Design review of a nanobody against a Thermosphaera aggregans ArsR regulator

The target was an ArsR family transcriptional regulator from Thermosphaera aggregans.

Target sequence: MTLDEKIEVVIELLTRVLMKLEKLETELDRAGGDPYVYQISLELATFLSKPIVETLEAARRVYSVIAGFSEIDSISKAIIYVLSACEPYSISEITRKVRELRGSSSRRIISDRLRGLEARGVVVNVGSPQRPRFTLKACGDGKYGREA

Starting nanobody, numbered sequentially along the chain: EVQLVESGGGLVQPGGSLRLSCAASGRSLSLKAMAWFRQAPGQEREFVAGINWNGGNTLYADSVRGRFTNSRDNSKNTLYLQMNSLRAEDTAVYYCAAVLTLSPNIRVEPSEYNYWGQGTLVTVSS

The predicted pose of the binder on its target:
């Protein structure tokens, strides 16, 4: 199985658990019982499942990007990790988040690496030229217009 | 348990715009993938646009690509369909649908959706 297929299996299993909890809550409520345990369980399972799925999706994106490099420097790798959540960030925000991840960073070096990654088609500026905001190009690779 | 109520339909001239809303109530709405389907008289329900549970992935039918925008506001539990450059063939009853799934993949078959609204009529006529 590919990494994509393994991730889909985990997501489908989590979905099945959530569906079963929702069904049990509904059936107990219709039977006049107290569905409270299942309501709490569904809320907690929801809360815990969202970051798991988001992490798996981010890992998929990092892998797909890193696989395209024969060799990648640690700062560029950290930038890819920061951008893997698909939230657009300014250069200052990326600099701060790389510092949190690696312990140090400089805006000048981050800006230089972002230009290199942009030239390679790894990141894209979704902001303005004056106020750039970057994401991974892979974040825009969803289907549009033809097939599911 | 989950209820969907569509609104915003009406009569509009070709080239015009409408914005449909689907207000959702119920449990675990933040885990629901949502979609718009439409049905013209004598036709089967047709996929129009879908969005995954967190809004990170969207899909559009070829017939609406570039004219319609699907979006969701999870704080209001509401799905929106912005319809621009409307055409006579867009005339249909529009349905909001939902299903619990964490998959990023957009489901295009009506049988894959568990919850449905009652529909809102859109008429495009000159």
């Amino acid at each position: 199985m590919t990494l994509d297929e393994k991730i889909e299996v985990v997501i489908e299993l989590l979905t099945r658990v959530l569906m079963k909890l929702e069904k049990l809550e509904t059936e107990l409520d219709r039977a006049g019982g107290d569905p409270y345990v299942y309501q709490i369980s569904l809320e907690l399972a929801t809360f815990l499942s969202k970051p798991i799925v988001e992490t798996l999706e981010a890992a998929r994106r990092v892998y797909s990007v890193i696989a395209g490099f024969s060799e990648i420097d640690s700062i560029s790798k950290a930038i890819i990790y920061v951008l893997s959540a698909c939230e657009p960030y300014s250069i200052s925000e990326i600099t701060r988040k790389v510092r949190e991840l690696r312990g140090s960073s400089s805006r000048r070096i981050i800006s230089d690496r972002l230009r290199g990654l942009e030239a390679r088609g790894v990141v894209v500026n979704v902001g303005s030229p004056q106020r750039p905001r970057f994401t991974l190009k892979a974040c825009g690779d969803g289907k549009y217009g033809r097939e599911a | 348990e989950v209820q969907l109520v569509e609104s915003g339909g009406g009569l509009v001239q070709p080239g015009g715009s409408l914005r449909l809303s689907c207000a959702a109530s119920g449990r675990s709405l933040s885990l629901k993938a949502m979609a718009w389907f439409r049905q013209a008289p004598g036709q089967e329900r047709e996929f129009v646009a879908g969005i995954n549970w967190n809004g990170g992935n969207t899909l559009y039918a070829d017939s609406v690509r570039g004219r319609f925008t699907n979006s969701r506001d999870n704080s209001k539990n509401t799905l929106y369909l912005q319809m621009n450059s409307l055409r006579a063939e867009d005339t249909a009853v529009y349905y909001c649908a939902a299903v619990l799934t964490l998959s990023p993949n957009i489901r295009v078959e009506p049988s894959e959706y568990n919850y449905w609204g009652q529909g809102t009529l859109v008429t495009v006529s000159s």

All structures and effects on binding described here came from computational prediction, not from laboratory measurement.

Round 1 made the replacements Ser30Asp + Asn105Arg. In the nanobody's CDR1 loop, Ser30 had grazed target Thr46 and Lys50, while Asn105 in CDR3 had just reached target Glu8. The predicted effect was positive, and this variant became the template, the best design so far and the basis for further changes. Asp30 formed a salt bridge with target Lys50, whereas Arg105 only brushed target Tyr144. The new charge pair seemed the likelier source of the gain, although neither replacement was tested alone.

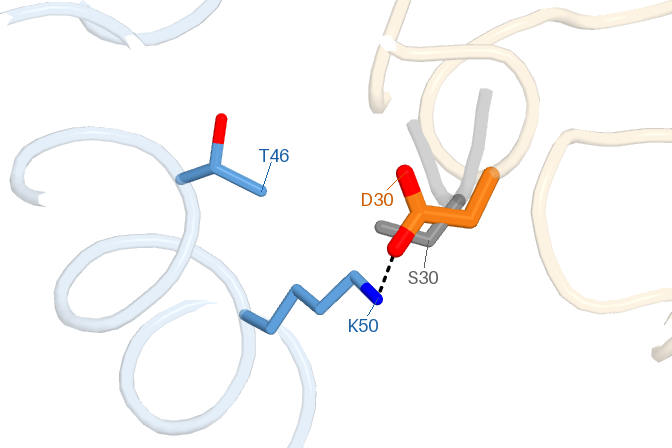
Ser30Asp beside target Thr46 and Lys50, with the old side chain in gray, the new one in orange and target residues in blue. Dashes in these pictures mark polar contacts in a single prediction; the text counts only contacts that most of the models share.

Round 2 tried Leu100Ile + Tyr115Trp in CDR3. Leu100 had rested against target Leu18, Met19 and Glu22, and Tyr115 had hydrogen-bonded to that same glutamate. The variant was a far poorer predicted binder and was dropped. It could not be placed reliably on the target, so there were no contacts to explain why two conservative changes cost so much.

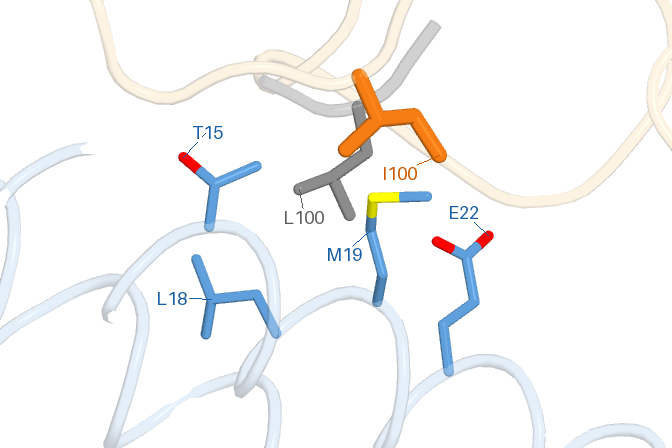
Leu100Ile with target Thr15, Leu18, Met19 and Glu22.

Round 3 combined Lys32Tyr + Leu100Ile. Lys32 in CDR1 had formed a salt bridge with target Glu22, next to the patch covered by binder Leu100. Predicted binding was essentially unchanged, and the template stayed. Tyr32 lay against target Glu22 and hydrogen-bonded to it, while Ile100 kept the leucine's partners. New salt bridges joined binder Glu1 to target Arg30 and binder Arg27 to target Glu22, perhaps offsetting the one lost. Isoleucine could evidently fit at position 100 in this setting.

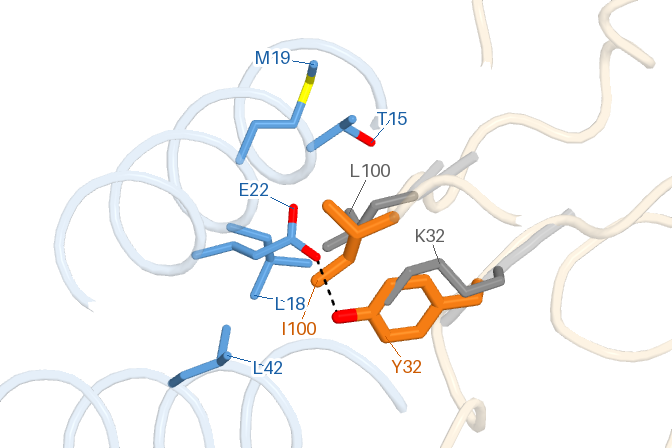
Lys32Tyr + Leu100Ile near target Leu18, Met19, Glu22 and Leu42.

Round 4 introduced Arg27Trp + Trp53Asp. Arg27 in CDR1 had made salt bridges with target Glu25 and Glu43 and touched Gln39, while Trp53 in CDR2 had covered target Lys50, Val53 and Glu54. The pair was predicted to impair binding severely and was discarded. No dependable pose emerged. Removing a positive charge from acidic surroundings could have been responsible, as could exchanging a broad aromatic ring for a small acid near target Glu54.

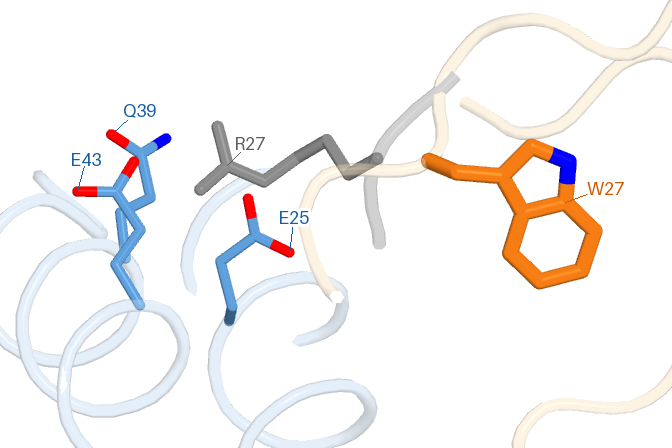
Arg27Trp overlaid on the template's pose, with target Glu25, Gln39 and Glu43.

Round 5 tested Leu31Phe + Ser103Gly. Leu31 in CDR1 had nestled among target Leu18, Thr46 and Lys50, and Ser103 in CDR3 had hydrogen-bonded to target Glu8. The variant was expected to be a much weaker binder, so the template was retained. Its position on the target was uncertain. Phenylalanine may have been too bulky for the site, while glycine removed a hydroxyl and may have loosened the loop.

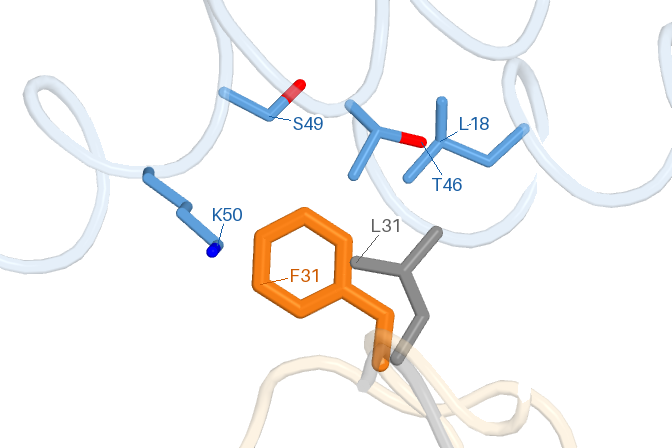
Leu31Phe among target Leu18, Thr46, Ser49 and Lys50.

Round 6 applied Leu59Ile + Thr101Arg. Leu59 in CDR2 had leaned on Gly145 in a target loop, and Thr101 in CDR3 had lightly touched target Thr15. The predicted effect was strongly negative, and neither replacement was kept. Without a trustworthy complex, the cause remained open. One possibility was that a long, charged arginine fitted badly between binder Leu100 and Leu102, both of which made hydrophobic contacts.

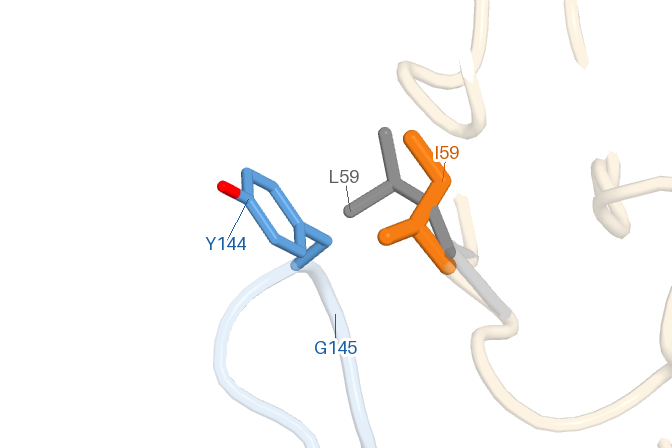
Leu59Ile superimposed on the template's pose, beside target Tyr144 and Gly145.

Round 7 examined Asp30His + Ile106Leu. Asp30 had held the salt bridge to target Lys50, whereas Ile106 in CDR3 had no consistent partner. This was a poorer predicted binder and was set aside. His30 only skimmed target Thr46 and Lys50, and binder Leu31 also lost contact with that lysine. Extra packing elsewhere, including binder Phe47 against target Tyr144, apparently did not compensate. Together with round 1, this suggested that a negative charge suited position 30.

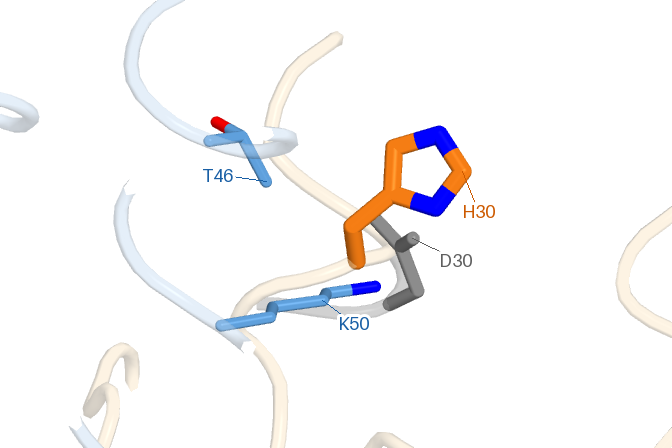
Asp30His next to target Thr46 and Lys50.

Round 8 brought in Trp53Ser + Ser103Thr. Trp53 had lain across target Lys50, Val53 and Glu54, and Ser103 had shared a hydrogen bond with target Glu8. These replacements were predicted to impair binding greatly, leaving the template in place. No clear binding mode was found. Because threonine retained a hydroxyl, loss of the large tryptophan surface was a tempting explanation, echoing round 4. However, Ser103 had also been replaced in round 5, so either position could have mattered.

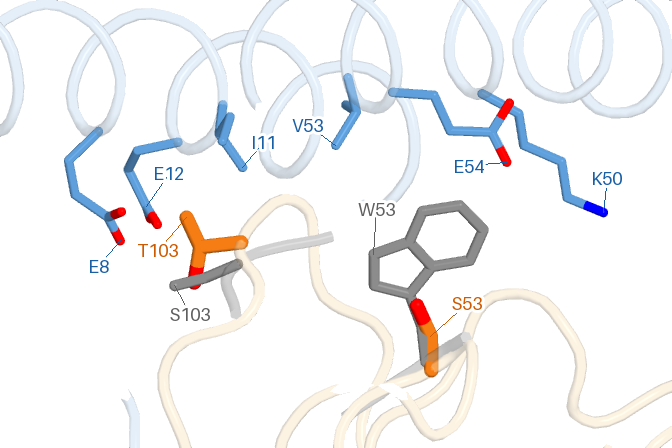
Trp53Ser + Ser103Thr laid over the template's pose, with target Glu8, Ile11, Glu12, Lys50, Val53 and Glu54.

Round 9 paired Thr58Asn + Leu102Tyr. Thr58 in CDR2 had made glancing contact with target Tyr144, Gly145 and Arg146. Leu102 had sat against target Leu18 and Val53, with a backbone hydrogen bond to Thr15. A far weaker binder was expected, and the pair was abandoned. The prediction gave no reliable arrangement of the two proteins. Tyrosine may have been too large and polar for the leucine's hydrophobic site, though a contribution from Asn58 could not be excluded.

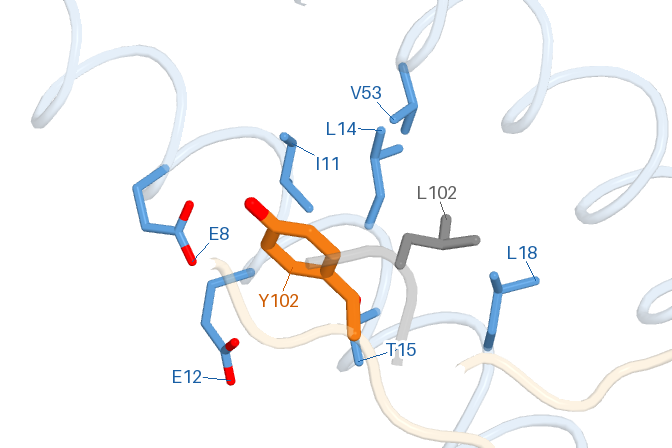
Leu102Tyr mapped onto the template's pose, near target Ile11, Leu14, Thr15, Leu18 and Val53.

Round 10 turned to Leu59Asn + Arg105Pro. Leu59 had contacted target Gly145, and Arg105 had grazed the adjacent Tyr144. The predicted effect was sharply negative, so the template stood. The variant had no convincing pose, and those modest contacts did little to explain the size of the loss. Proline might have restricted the CDR3 backbone unfavorably.

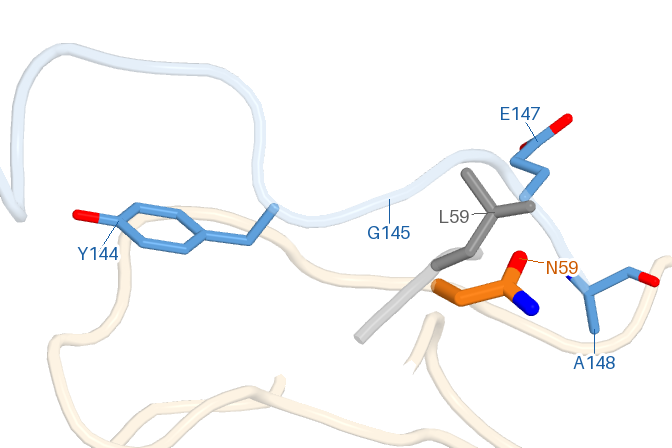
Leu59Asn with target Tyr144, Gly145, Glu147 and Ala148.

Round 11 tried Leu31Thr + Leu100Ile. Leu31 had touched target Leu18, Thr46 and Lys50, and Leu100 had touched target Leu18, Met19 and Glu22. The combination was predicted to improve binding and became the template. Thr31 kept target Leu18 and Thr46 as partners, and Ile100 kept Met19 and Glu22. As in round 3, salt bridges appeared from binder Glu1 to target Arg30 and from binder Arg27 to target Glu22. Those bridges had brought no net gain then, so the smaller residue at position 31, or the retention of Lys32, may have made the difference.

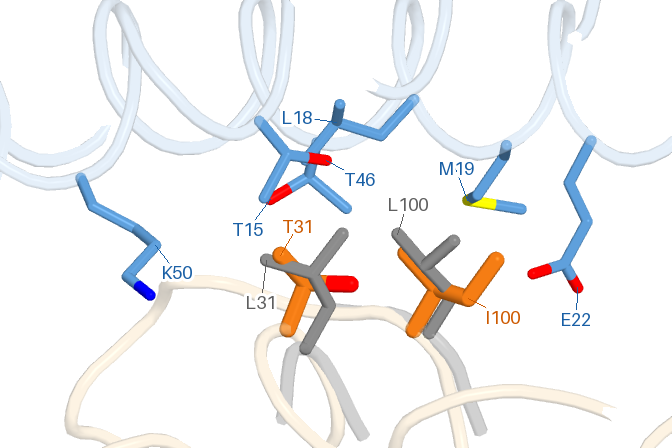
Leu31Thr + Leu100Ile alongside target Leu18, Met19, Glu22, Thr46 and Lys50.

Round 12 made Leu102Val + Arg107Asn in CDR3. Leu102 had met target Leu18 and Val53 and formed a backbone hydrogen bond to Thr15, while Arg107 had lacked a stable contact. The result was a poorer predicted binder, which was not carried forward. Val102 preserved the hydrogen bond and the contact with target Val53 but no longer reached Leu18, and Asn107 merely brushed target Ala148. Valine was probably too short to fill the hydrophobic site.

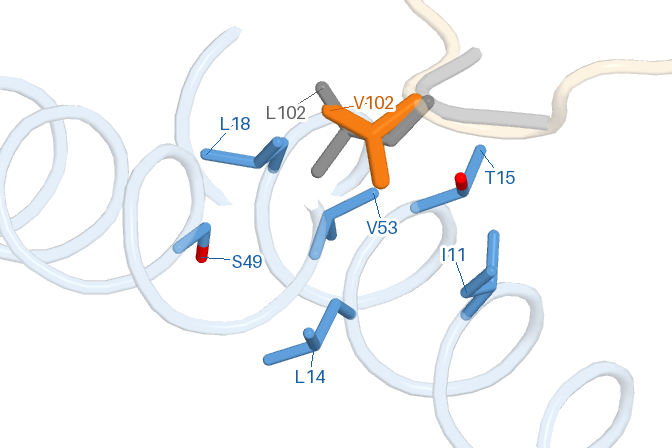
Leu102Val amid target Leu14, Thr15, Leu18, Ser49 and Val53.

Round 13 tested Arg27Ala + Ile100Ala. In this template, Arg27 had formed salt bridges with target Glu22 and Glu25 and a hydrogen bond with Thr26. Ile100 had pressed against target Met19 and Glu22. The variant was expected to be a much weaker binder and was rejected. It could not be positioned with confidence. Alanine could supply neither the arginine's charge nor the isoleucine's bulk, and either loss might have undermined the interface.

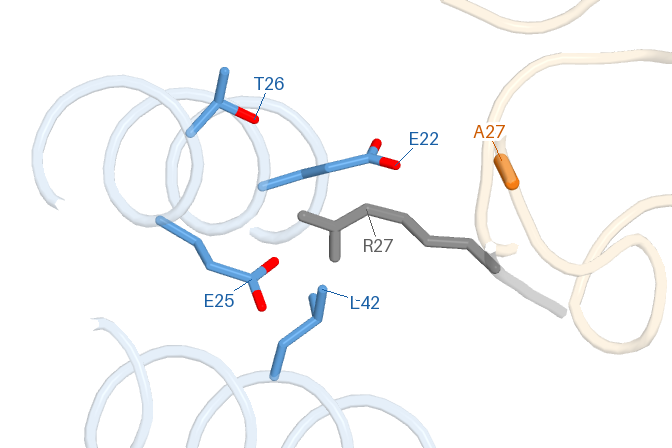
Arg27Ala with target Glu22, Glu25, Thr26 and Leu42.

Round 14 combined Lys32Tyr + Leu59Arg. Lys32 had paired with target Glu22, and Leu59 had by now lain along target Gly145, Arg146 and Glu147. The predicted effect was positive, and both replacements entered the template. Tyr32 packed against target Glu22 and hydrogen-bonded to it, while Arg59 scarcely reached target Gly145. Binder Thr31, Leu102 and Tyr115 gained packing with target Lys50, Leu14 and Glu22 respectively, although binder Arg27 lost its hydrogen bond to Thr26 and its packing against Glu22. A closer fit around the tyrosine was plausible, but the neutral round 3 suggested that any benefit depended on the surrounding residues.

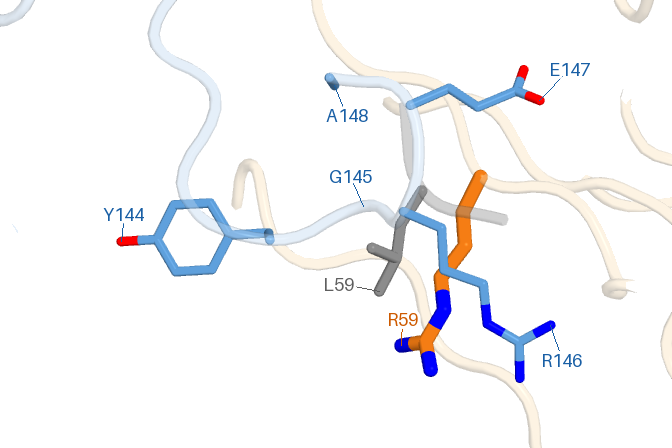
Leu59Arg beside the target segment from Tyr144 to Ala148.

Round 15 applied Arg59Leu + Glu112Asp. Arg59 had been in marginal contact with target Gly145, and Glu112 in CDR3 had no regular partner. The predicted effect was about neutral, and the template was kept. Neither new residue engaged the target steadily, though binder Arg105 gained a salt bridge with target Glu8. Restoring leucine at so little cost pointed to Tyr32 as the likelier contributor in round 14.

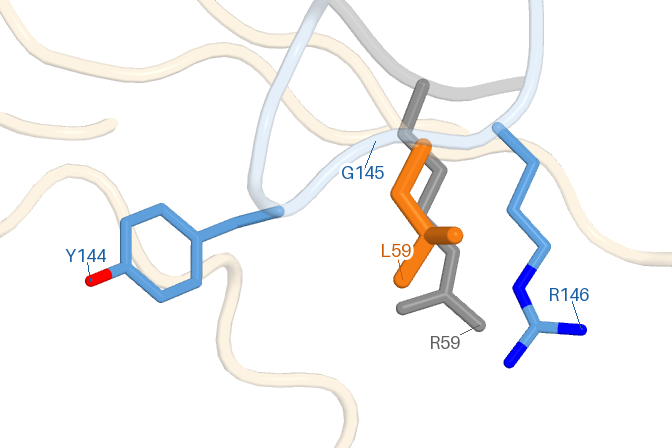
Arg59Leu near target Tyr144, Gly145 and Arg146.

Round 16 introduced Val99Tyr + Tyr115Trp in CDR3. Val99 had made no lasting contact, while Tyr115 had both packed against and hydrogen-bonded to target Glu22. The variant was a comparable predicted binder and was not adopted. Tyr99 found no steady partner, and Trp115 reproduced both of the tyrosine's interactions. Binder Arg105 again paired with target Glu8, while binder Glu1 lay against target Arg30 but approached the like-charged Asp29. Ile100 and Trp115 coexisted here, unlike in round 2, possibly because the neighboring CDR1 residues had changed.

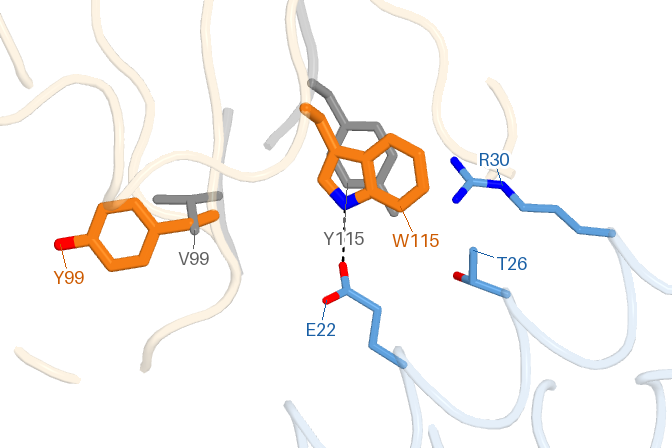
Val99Tyr + Tyr115Trp with target Glu22, Thr26 and Arg30.

The best design overall was the template from round 14, carrying Ser30Asp + Leu31Thr + Lys32Tyr + Leu59Arg + Leu100Ile + Asn105Arg. It was a far better predicted binder than the starting nanobody, and its interface was modelled with moderate confidence.

Final sequence: EVQLVESGGGLVQPGGSLRLSCAASGRSLDTYAMAWFRQAPGQEREFVAGINWNGGNTRYADSVRGRFTNSRDNSKNTLYLQMNSLRAEDTAVYYCAAVITLSPRIRVEPSEYNYWGQGTLVTVSS

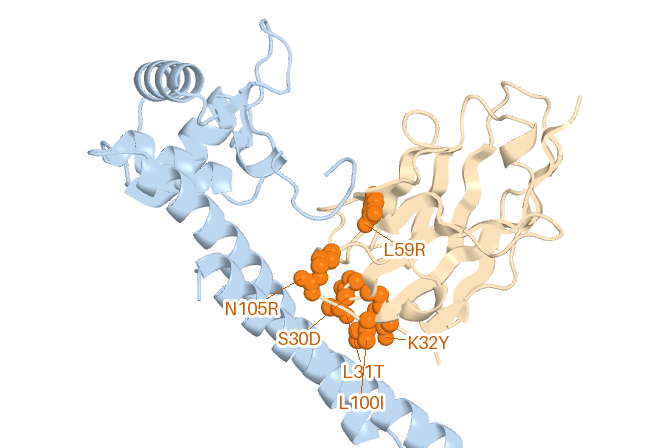
The whole final complex, with the target in pale blue, the nanobody in pale orange and side chains that differ from the start as orange spheres.

Taken together, the predictions favored a binder that covered the target's helical hydrophobic patch of Leu14, Leu18, Met19 and Val53 with closely fitting side chains. On the nanobody, that meant leucine at 102, isoleucine or leucine at 100, a compact threonine at 31 and a broad tryptophan at 53. Around this patch they favored complementary charges, with binder Asp30 facing target Lys50 and binder Arg27 facing target Glu22 and Glu25. Target Glu22 also suited aromatic hydrogen-bond donors, namely tyrosine at binder position 32 and tyrosine or, in the final setting, tryptophan at 115. Binder position 59 accepted leucine or arginine, and the changes at 99 and 112 made little apparent difference.

The predictions disfavored variants that removed the charge at binder position 27 or 30, shrank 53, 100 or 102, or put an aromatic ring at 31 or 102. Arginine at 101, proline at 105, isoleucine or asparagine at 59 and replacements of Ser103 also appeared only in much poorer predicted binders. Because every replacement was tested with a partner, these preferences remained inferences, best supported where separate rounds agreed.